Sequence changes in a nanobody designed against a Haladaptatus universal stress protein

The target was a universal stress protein from an unclassified Haladaptatus, with the sequence: MRILVAIDSSECSFTALSYALDLYEMGGVELDVVHVTDFKTDATEALVAKAREMLADAGIDTEPEVVTNLGLDTPKASVRVGQRIVELATERGADQIVVGRHGETGMLEKIILGSTSETVVKGAEIPVTVIPA

The starting nanobody (VHH), numbered sequentially along its chain, had the sequence: QVQLQESGGGLVQAGGSLRLSCAASGTTLSTYATGWYRQAPGKEREFVATIFRFGFTRYADSVKGRFTISRDNAKNTVYLQMNSLKPEDTAVYYCAVLRRPRGPPDYWGQGTQVTVSS

A model of the two together, with the target as the first chain:
Amino acid sequence: MRILVAIDSSECSFTALSYALDLYEMGGVELDVVHVTDFKTDATEALVAKAREMLADAGIDTEPEVVTNLGLDTPKASVRVGQRIVELATERGADQIVVGRHGETGMLEKIILGSTSETVVKGAEIPVTVIPA
Amino acid sequence: QVQLQESGGGLVQAGGSLRLSCAASGTTLSTYATGWYRQAPGKEREFVATIFRFGFTRYADSVKGRFTISRDNAKNTVYLQMNSLKPEDTAVYYCAVLRRPRGPPDYWGQGTQVTVSS
């Protein structure tokens, strides 16, 4: 089983990574951890470092892959990011996508699905697991 | 700092049941993997069961179907329900916290004796 985990700087996305790592520890799972963004920022290095530490604790020596070639035809960044996550899942033969419920703006976490996660859920033809904070 | 206290051990006849408890202070068990290990006289400490952050469980083959690990987050306590006990289950049982799932346990309890008579 191959699982694609999409992370950003949000607590929800790192909770999602922890969930996927629990599945990995049970066995029979391969993880692809990606950060999909229009642009690298100063925050990109910090989130990669945090994810690298979590992966290393599970015995995984690789880093999260940072993916930036999203195409700029869509005005909403969260939609571009979500569409790219779905494309990556297909390209890599993922059996499941794991994402946080919200991105970096989690004010309405209880009842609202973030725009990136909504795009993934609507676009994916494979199971999507959405993790709250 | 982190303290783990096991309880519920004792003497039981073969085929009987016991429930072990591991109460934690100085840490929140739901943020880490928690495991049970055991050491029989003259043997090395061996893995029994793990409960992961999101409630997934893993068992040693020798206890599958007989033992159940569970967690009560409100009580910050992990349990080991041991059914169909055999004399081979006789050991000191230790609770352990694993901050790194693939690493050695970071914190150990003092242990509780389980003795299964024939």

All structures, and the effect of every replacement, were inferred from a computational model's predictions rather than measured.

The first mutant of the binder carried F52->L + P101->H, and its predicted affinity was much higher than that of the starting design. In CDR2, F52 had rested against target D22 and E25, whereas leucine touched only D22. In CDR3, P101 had only packed against target E25; histidine added a hydrogen bond to it, contacts with target D57 and A58, and a main-chain hydrogen bond with D57. Binder R102 lost its salt bridge to target E25 but gained contacts with target D57 and G59, and binder R58 reached target M26. Removing proline frees a backbone NH, which may have helped, although neither replacement was tested alone. This mutant became the parent sequence.

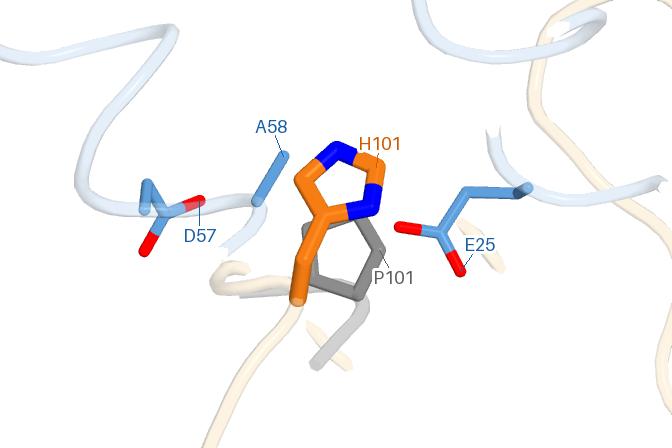
Binder P101->H is shown with target E25, D57 and A58, with the old side chain in gray, the new one in orange and target residues in blue. Here and below, any dashes link polar atoms that lie close in one sampled model; the text follows the consensus of the predictions, so the two can differ.

The replacements G55->A + F56->V made the binder far less likely to bind, by the model, and were discarded. In the parent sequence, F56 of CDR2 lay across target Y19, D22, L23 and M26, while G55 only grazed D22. The mutant could not be placed reliably on the target. Valine was probably too small to cover this largely hydrophobic stretch of helix, though the loop may also have needed glycine's flexibility.

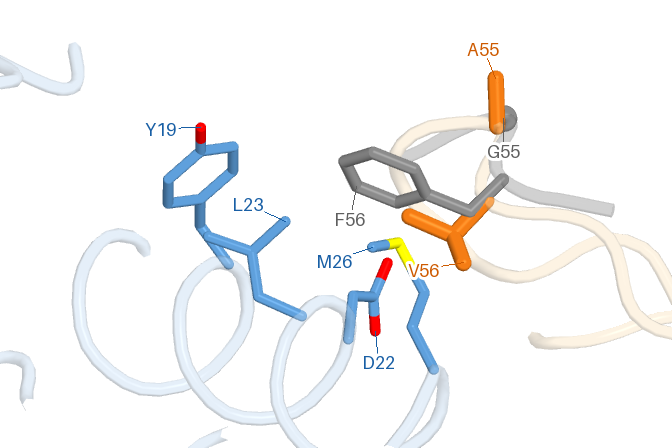
Binder G55->A + F56->V is shown with target Y19, D22, L23 and M26.

With T57->G + R58->K, also in CDR2, predicted affinity was higher. Binder position 57 made only marginal contact with target M26 before and after. Lysine kept the arginine's packing on M26 and also engaged target E25, through packing, a salt bridge and a hydrogen bond to its backbone. Binder L52 gained contact with M26 as well. The new charge pair was a plausible cause, but a contribution from glycine could not be excluded. Both replacements entered the parent sequence.

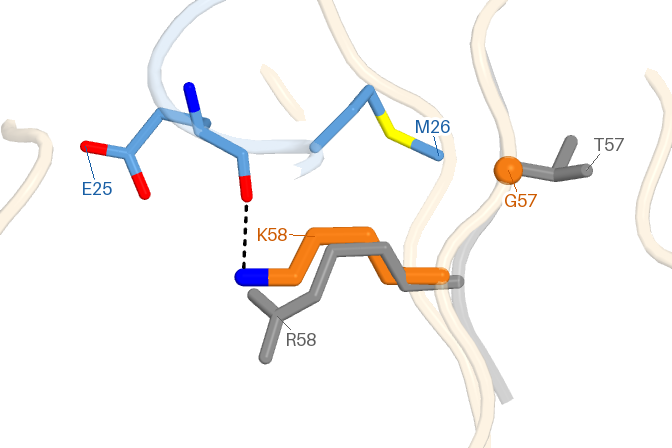
Binder T57->G + R58->K is shown with target E25 and M26.

The next mutant, L52->A + R102->L, had much lower predicted affinity and was not kept. Binder L52 had packed against target D22 and M26, and R102 of CDR3 against target D57 and G59. No dependable complex emerged. Alanine removed most of one side chain's packing surface and leucine removed a positive charge near an acidic residue, so either could have been responsible.

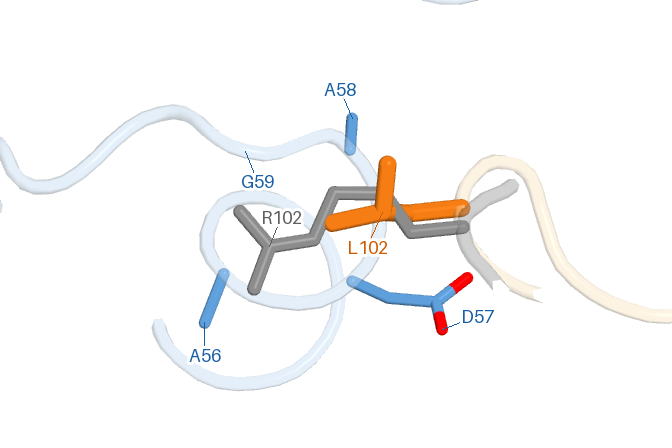
Binder R102->L is shown with target A56, D57, A58 and G59.

By the model, L52->Y + F54->Y left the binder much less likely to bind, and the parent sequence was retained. Binder F54 had covered target T15, S18, Y19 and D22, with its backbone hydrogen-bonded to D22, the residue on which binder L52 also rested. The mutant's binding mode was uncertain. Two added hydroxyl groups and greater bulk at position 52 may have been hard to accommodate against the helix.

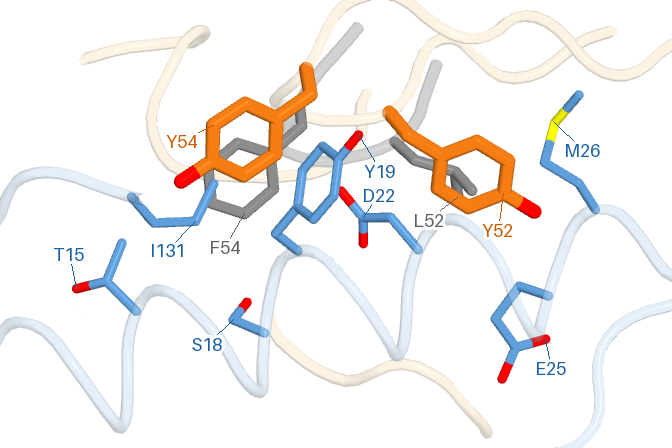
Binder L52->Y + F54->Y is shown with target T15, S18, Y19, D22, E25, M26 and I131.

Predicted affinity was far lower for R53->D + H101->A, which was set aside. In the parent sequence, the backbones of binder R53 and H101 were hydrogen-bonded to target D22 and D57, respectively, and the histidine lay against target D57 and A58. The model gave no trustworthy arrangement for the mutant. Aspartate may have been repelled by D22, and alanine would have offered less packing than histidine.

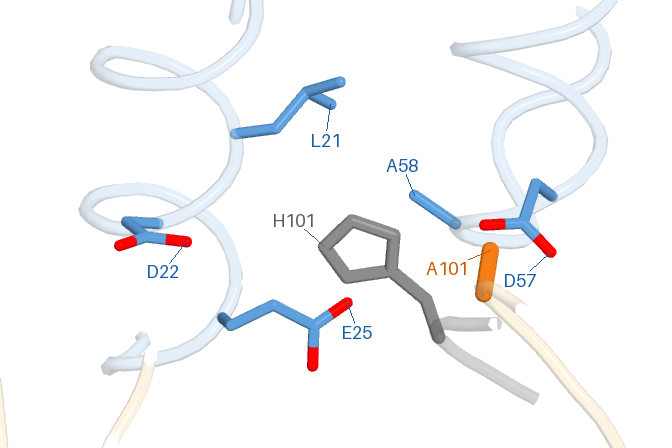
Binder H101->A, superimposed on the parent pose, is shown with target L21, D22, E25, D57 and A58.

The single replacement L52->N sharply lowered predicted affinity and was rejected. Leucine had contacted target D22 and M26, whereas the asparagine mutant had no well-defined position on the target. Because the two side chains are similar in size, the result suggested that this site needed a nonpolar group.

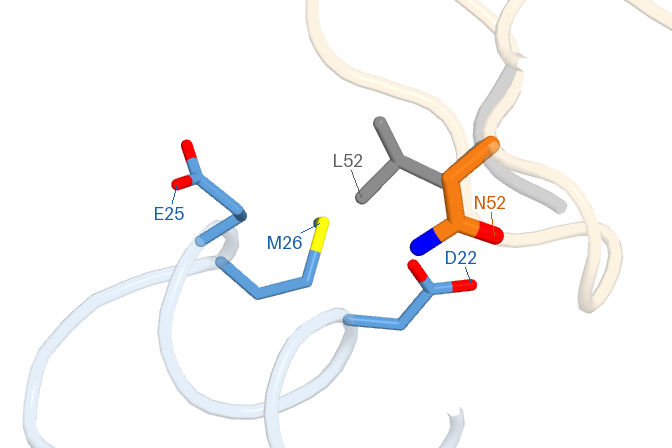
Binder L52->N, superimposed on the parent pose, is shown with target D22, E25 and M26.

A mutant with R53->H + K58->H was much less likely to bind, by the model, and was dropped. Binder R53 had met target D22 through its backbone, while K58 had formed a salt bridge with target E25 and packed on M26. New contacts could not be assigned with confidence. Histidine is shorter than either residue and mostly neutral, so the pair probably cost both reach and attraction to the acidic helix.

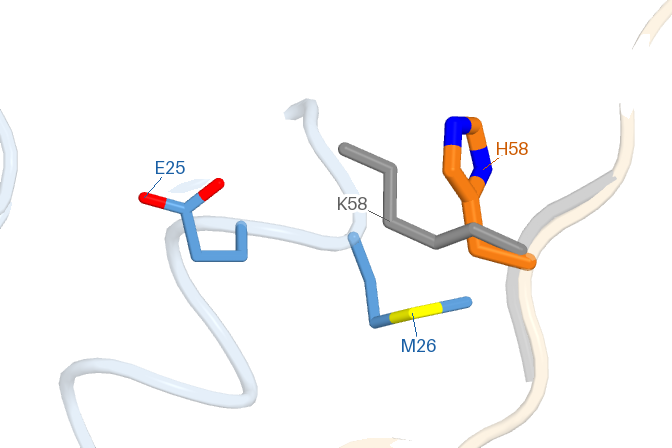
Binder K58->H, superimposed on the parent pose, is shown with target E25 and M26.

L52->V, made alone, gave much lower predicted affinity, so leucine stayed. The model found no reliable placement for this mutant. Valine is nonpolar, but it is shorter and branches closer to the backbone, and it may have failed to reach target D22 and M26. Hydrophobicity alone therefore appeared insufficient at this position.

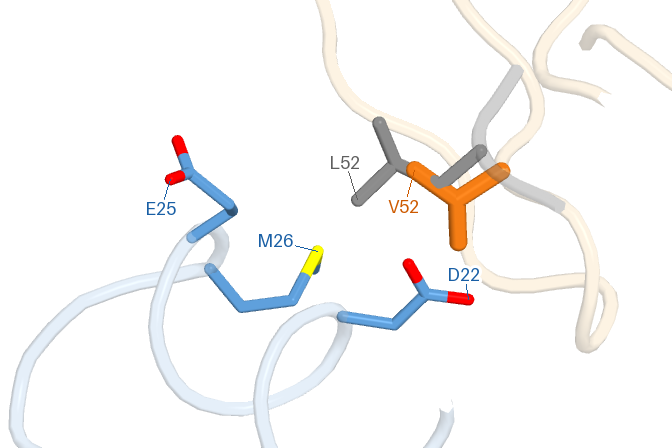
Binder L52->V is shown with target D22, E25 and M26.

H101->R, also made alone, rendered the binder more likely to bind, by the model. Histidine had contacted only target D57 and A58. Arginine preserved that packing and the backbone hydrogen bond to D57, and extended to the helix bound by CDR2. There it packed on target L21 and E25, formed salt bridges with D22 and E25, and hydrogen-bonded to both the side chain and backbone of S18. Its length and positively charged guanidinium group apparently suited it to bridging these two acidic segments. R101 was carried into the parent sequence.

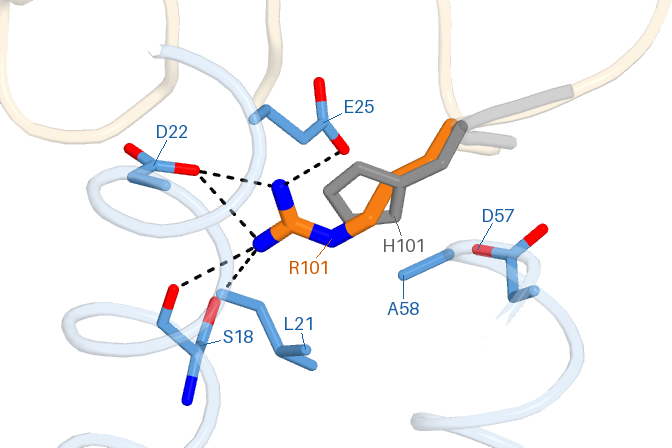
Binder H101->R is shown with target S18, L21, D22, E25, D57 and A58.

For L52->D + R101->V, predicted affinity fell far below that of the new parent sequence, and neither replacement was adopted. The modelled complex was too uncertain to interpret. Aspartate would have put a negative charge where leucine had touched target D22, and valine could not have reproduced the arginine's salt bridges to target D22 and E25.

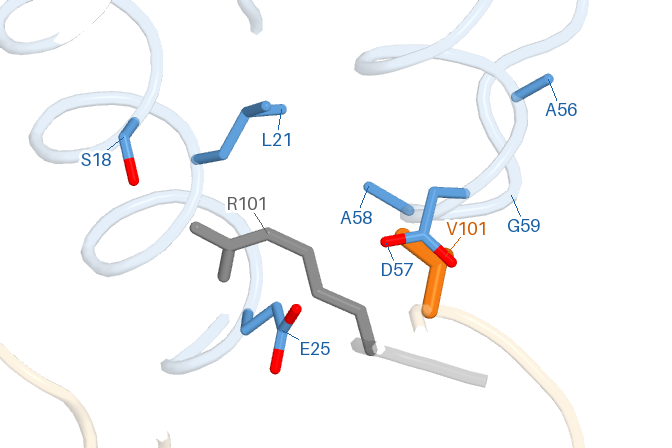
Binder R101->V, superimposed on the parent pose, is shown with target S18, L21, E25, A56, D57, A58 and G59.

The model rated F54->T + F56->V as far less likely to bind, leaving the parent sequence unchanged. Together, the two binder rings had covered the target helix from T15 to M26, both touching Y19 and D22. No convincing binding mode was found without them, plausibly because two short, beta-branched side chains could not supply so broad a surface.

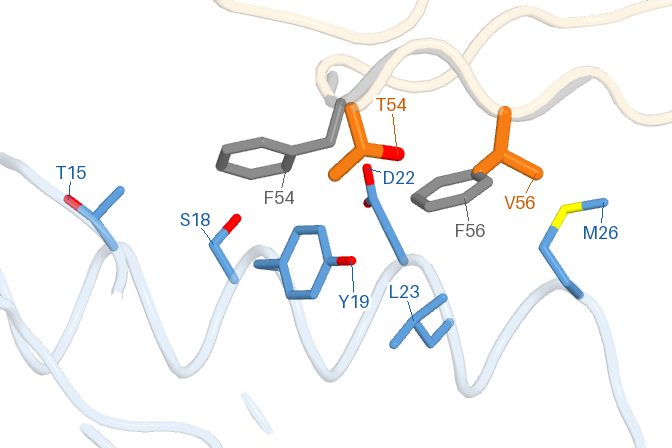
Binder F54->T + F56->V, superimposed on the parent pose, is shown with target T15, S18, Y19, D22, L23 and M26.

R100->G + R101->G resulted in much lower predicted affinity and was not carried forward. Binder position 100 only brushed target D57 in either form, while the whole network at position 101 shrank to a main-chain hydrogen bond with D57. Binder R102 also lost its packing on target D57 and G59, and new backbone hydrogen bonds from binder G55 and F56 to target D22 did not compensate. The contacts pointed to the loss of R101, although reduced charge and a more flexible CDR3 could reflect both replacements.

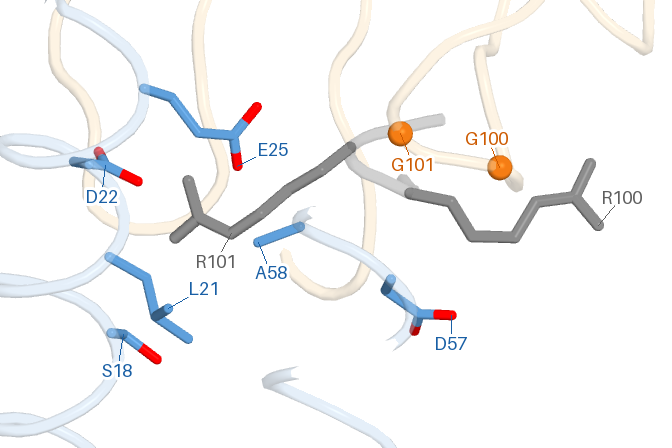
Binder R100->G + R101->G is shown with target S18, L21, D22, E25, D57 and A58.

With F54->L + R101->Q, binding was much less likely, by the model, and the parent sequence stood. The mutant's position on the target was unresolved. Leucine lacks the flat ring that had lain against target T15, S18, Y19 and D22. Glutamine can form hydrogen bonds, but it has no charge to pair with target D22 and E25. Either loss may have mattered.

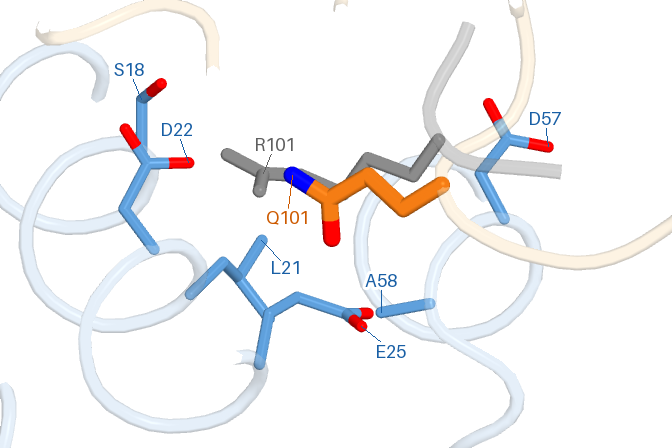
Binder R101->Q is shown with target S18, L21, D22, E25, D57 and A58.

The mutant L52->F + R101->S had far lower predicted affinity and was discarded. Where leucine had touched only target D22, the restored phenylalanine also reached E25 and M26, and binder R53 gained a salt bridge to D22. Serine kept the backbone hydrogen bond to target D57 and packing on A58, but lost the contacts with S18, L21, D22 and E25. The added CDR2 contacts seemingly could not offset that loss, although the effect of phenylalanine itself was not isolated.

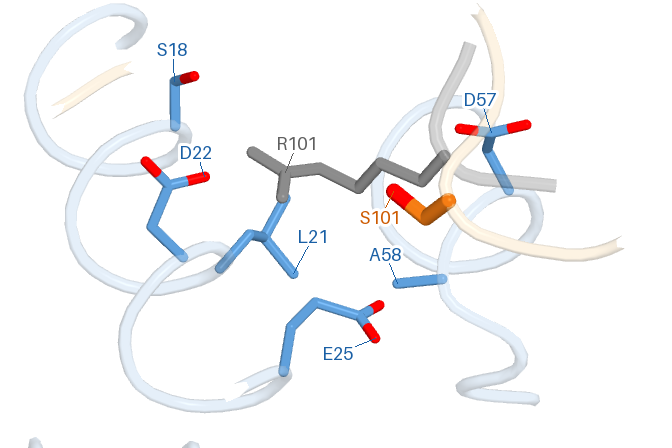
Binder R101->S is shown with target S18, L21, D22, E25, D57 and A58.

The best design overall carried F52->L + T57->G + R58->K + P101->R relative to the start, with much higher predicted affinity and a confidently modelled interface. Its sequence was: QVQLQESGGGLVQAGGSLRLSCAASGTTLSTYATGWYRQAPGKEREFVATILRFGFGKYADSVKGRFTISRDNAKNTVYLQMNSLKPEDTAVYYCAVLRRRRGPPDYWGQGTQVTVSS

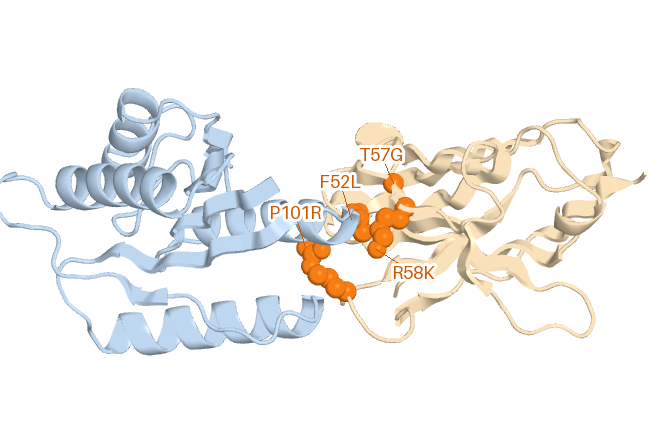
The whole final complex is shown with the target in pale blue, the binder in pale orange and the side chains that differ from the start as orange spheres.

Overall, the predictions favored a binder that met the target helix from T15 to M26 with nonpolar packing and positive charge. In CDR2, they favored phenylalanines at positions 54 and 56 around target Y19, and leucine at 52, where asparagine and valine were each much worse on their own. Lysine at binder position 58, introduced together with G57, was favored beside target E25 and M26, although its salt bridge was absent from the final model. In CDR3, the clearest preference was for arginine at 101, which linked target S18, D22 and E25 to D57 and A58, with binder R102 packing alongside. The predictions argued against shrinking the aromatic residues, placing acidic side chains near target D22, and shortening or neutralizing the basic residues, though these warnings rested on paired replacements whose separate effects remained unknown.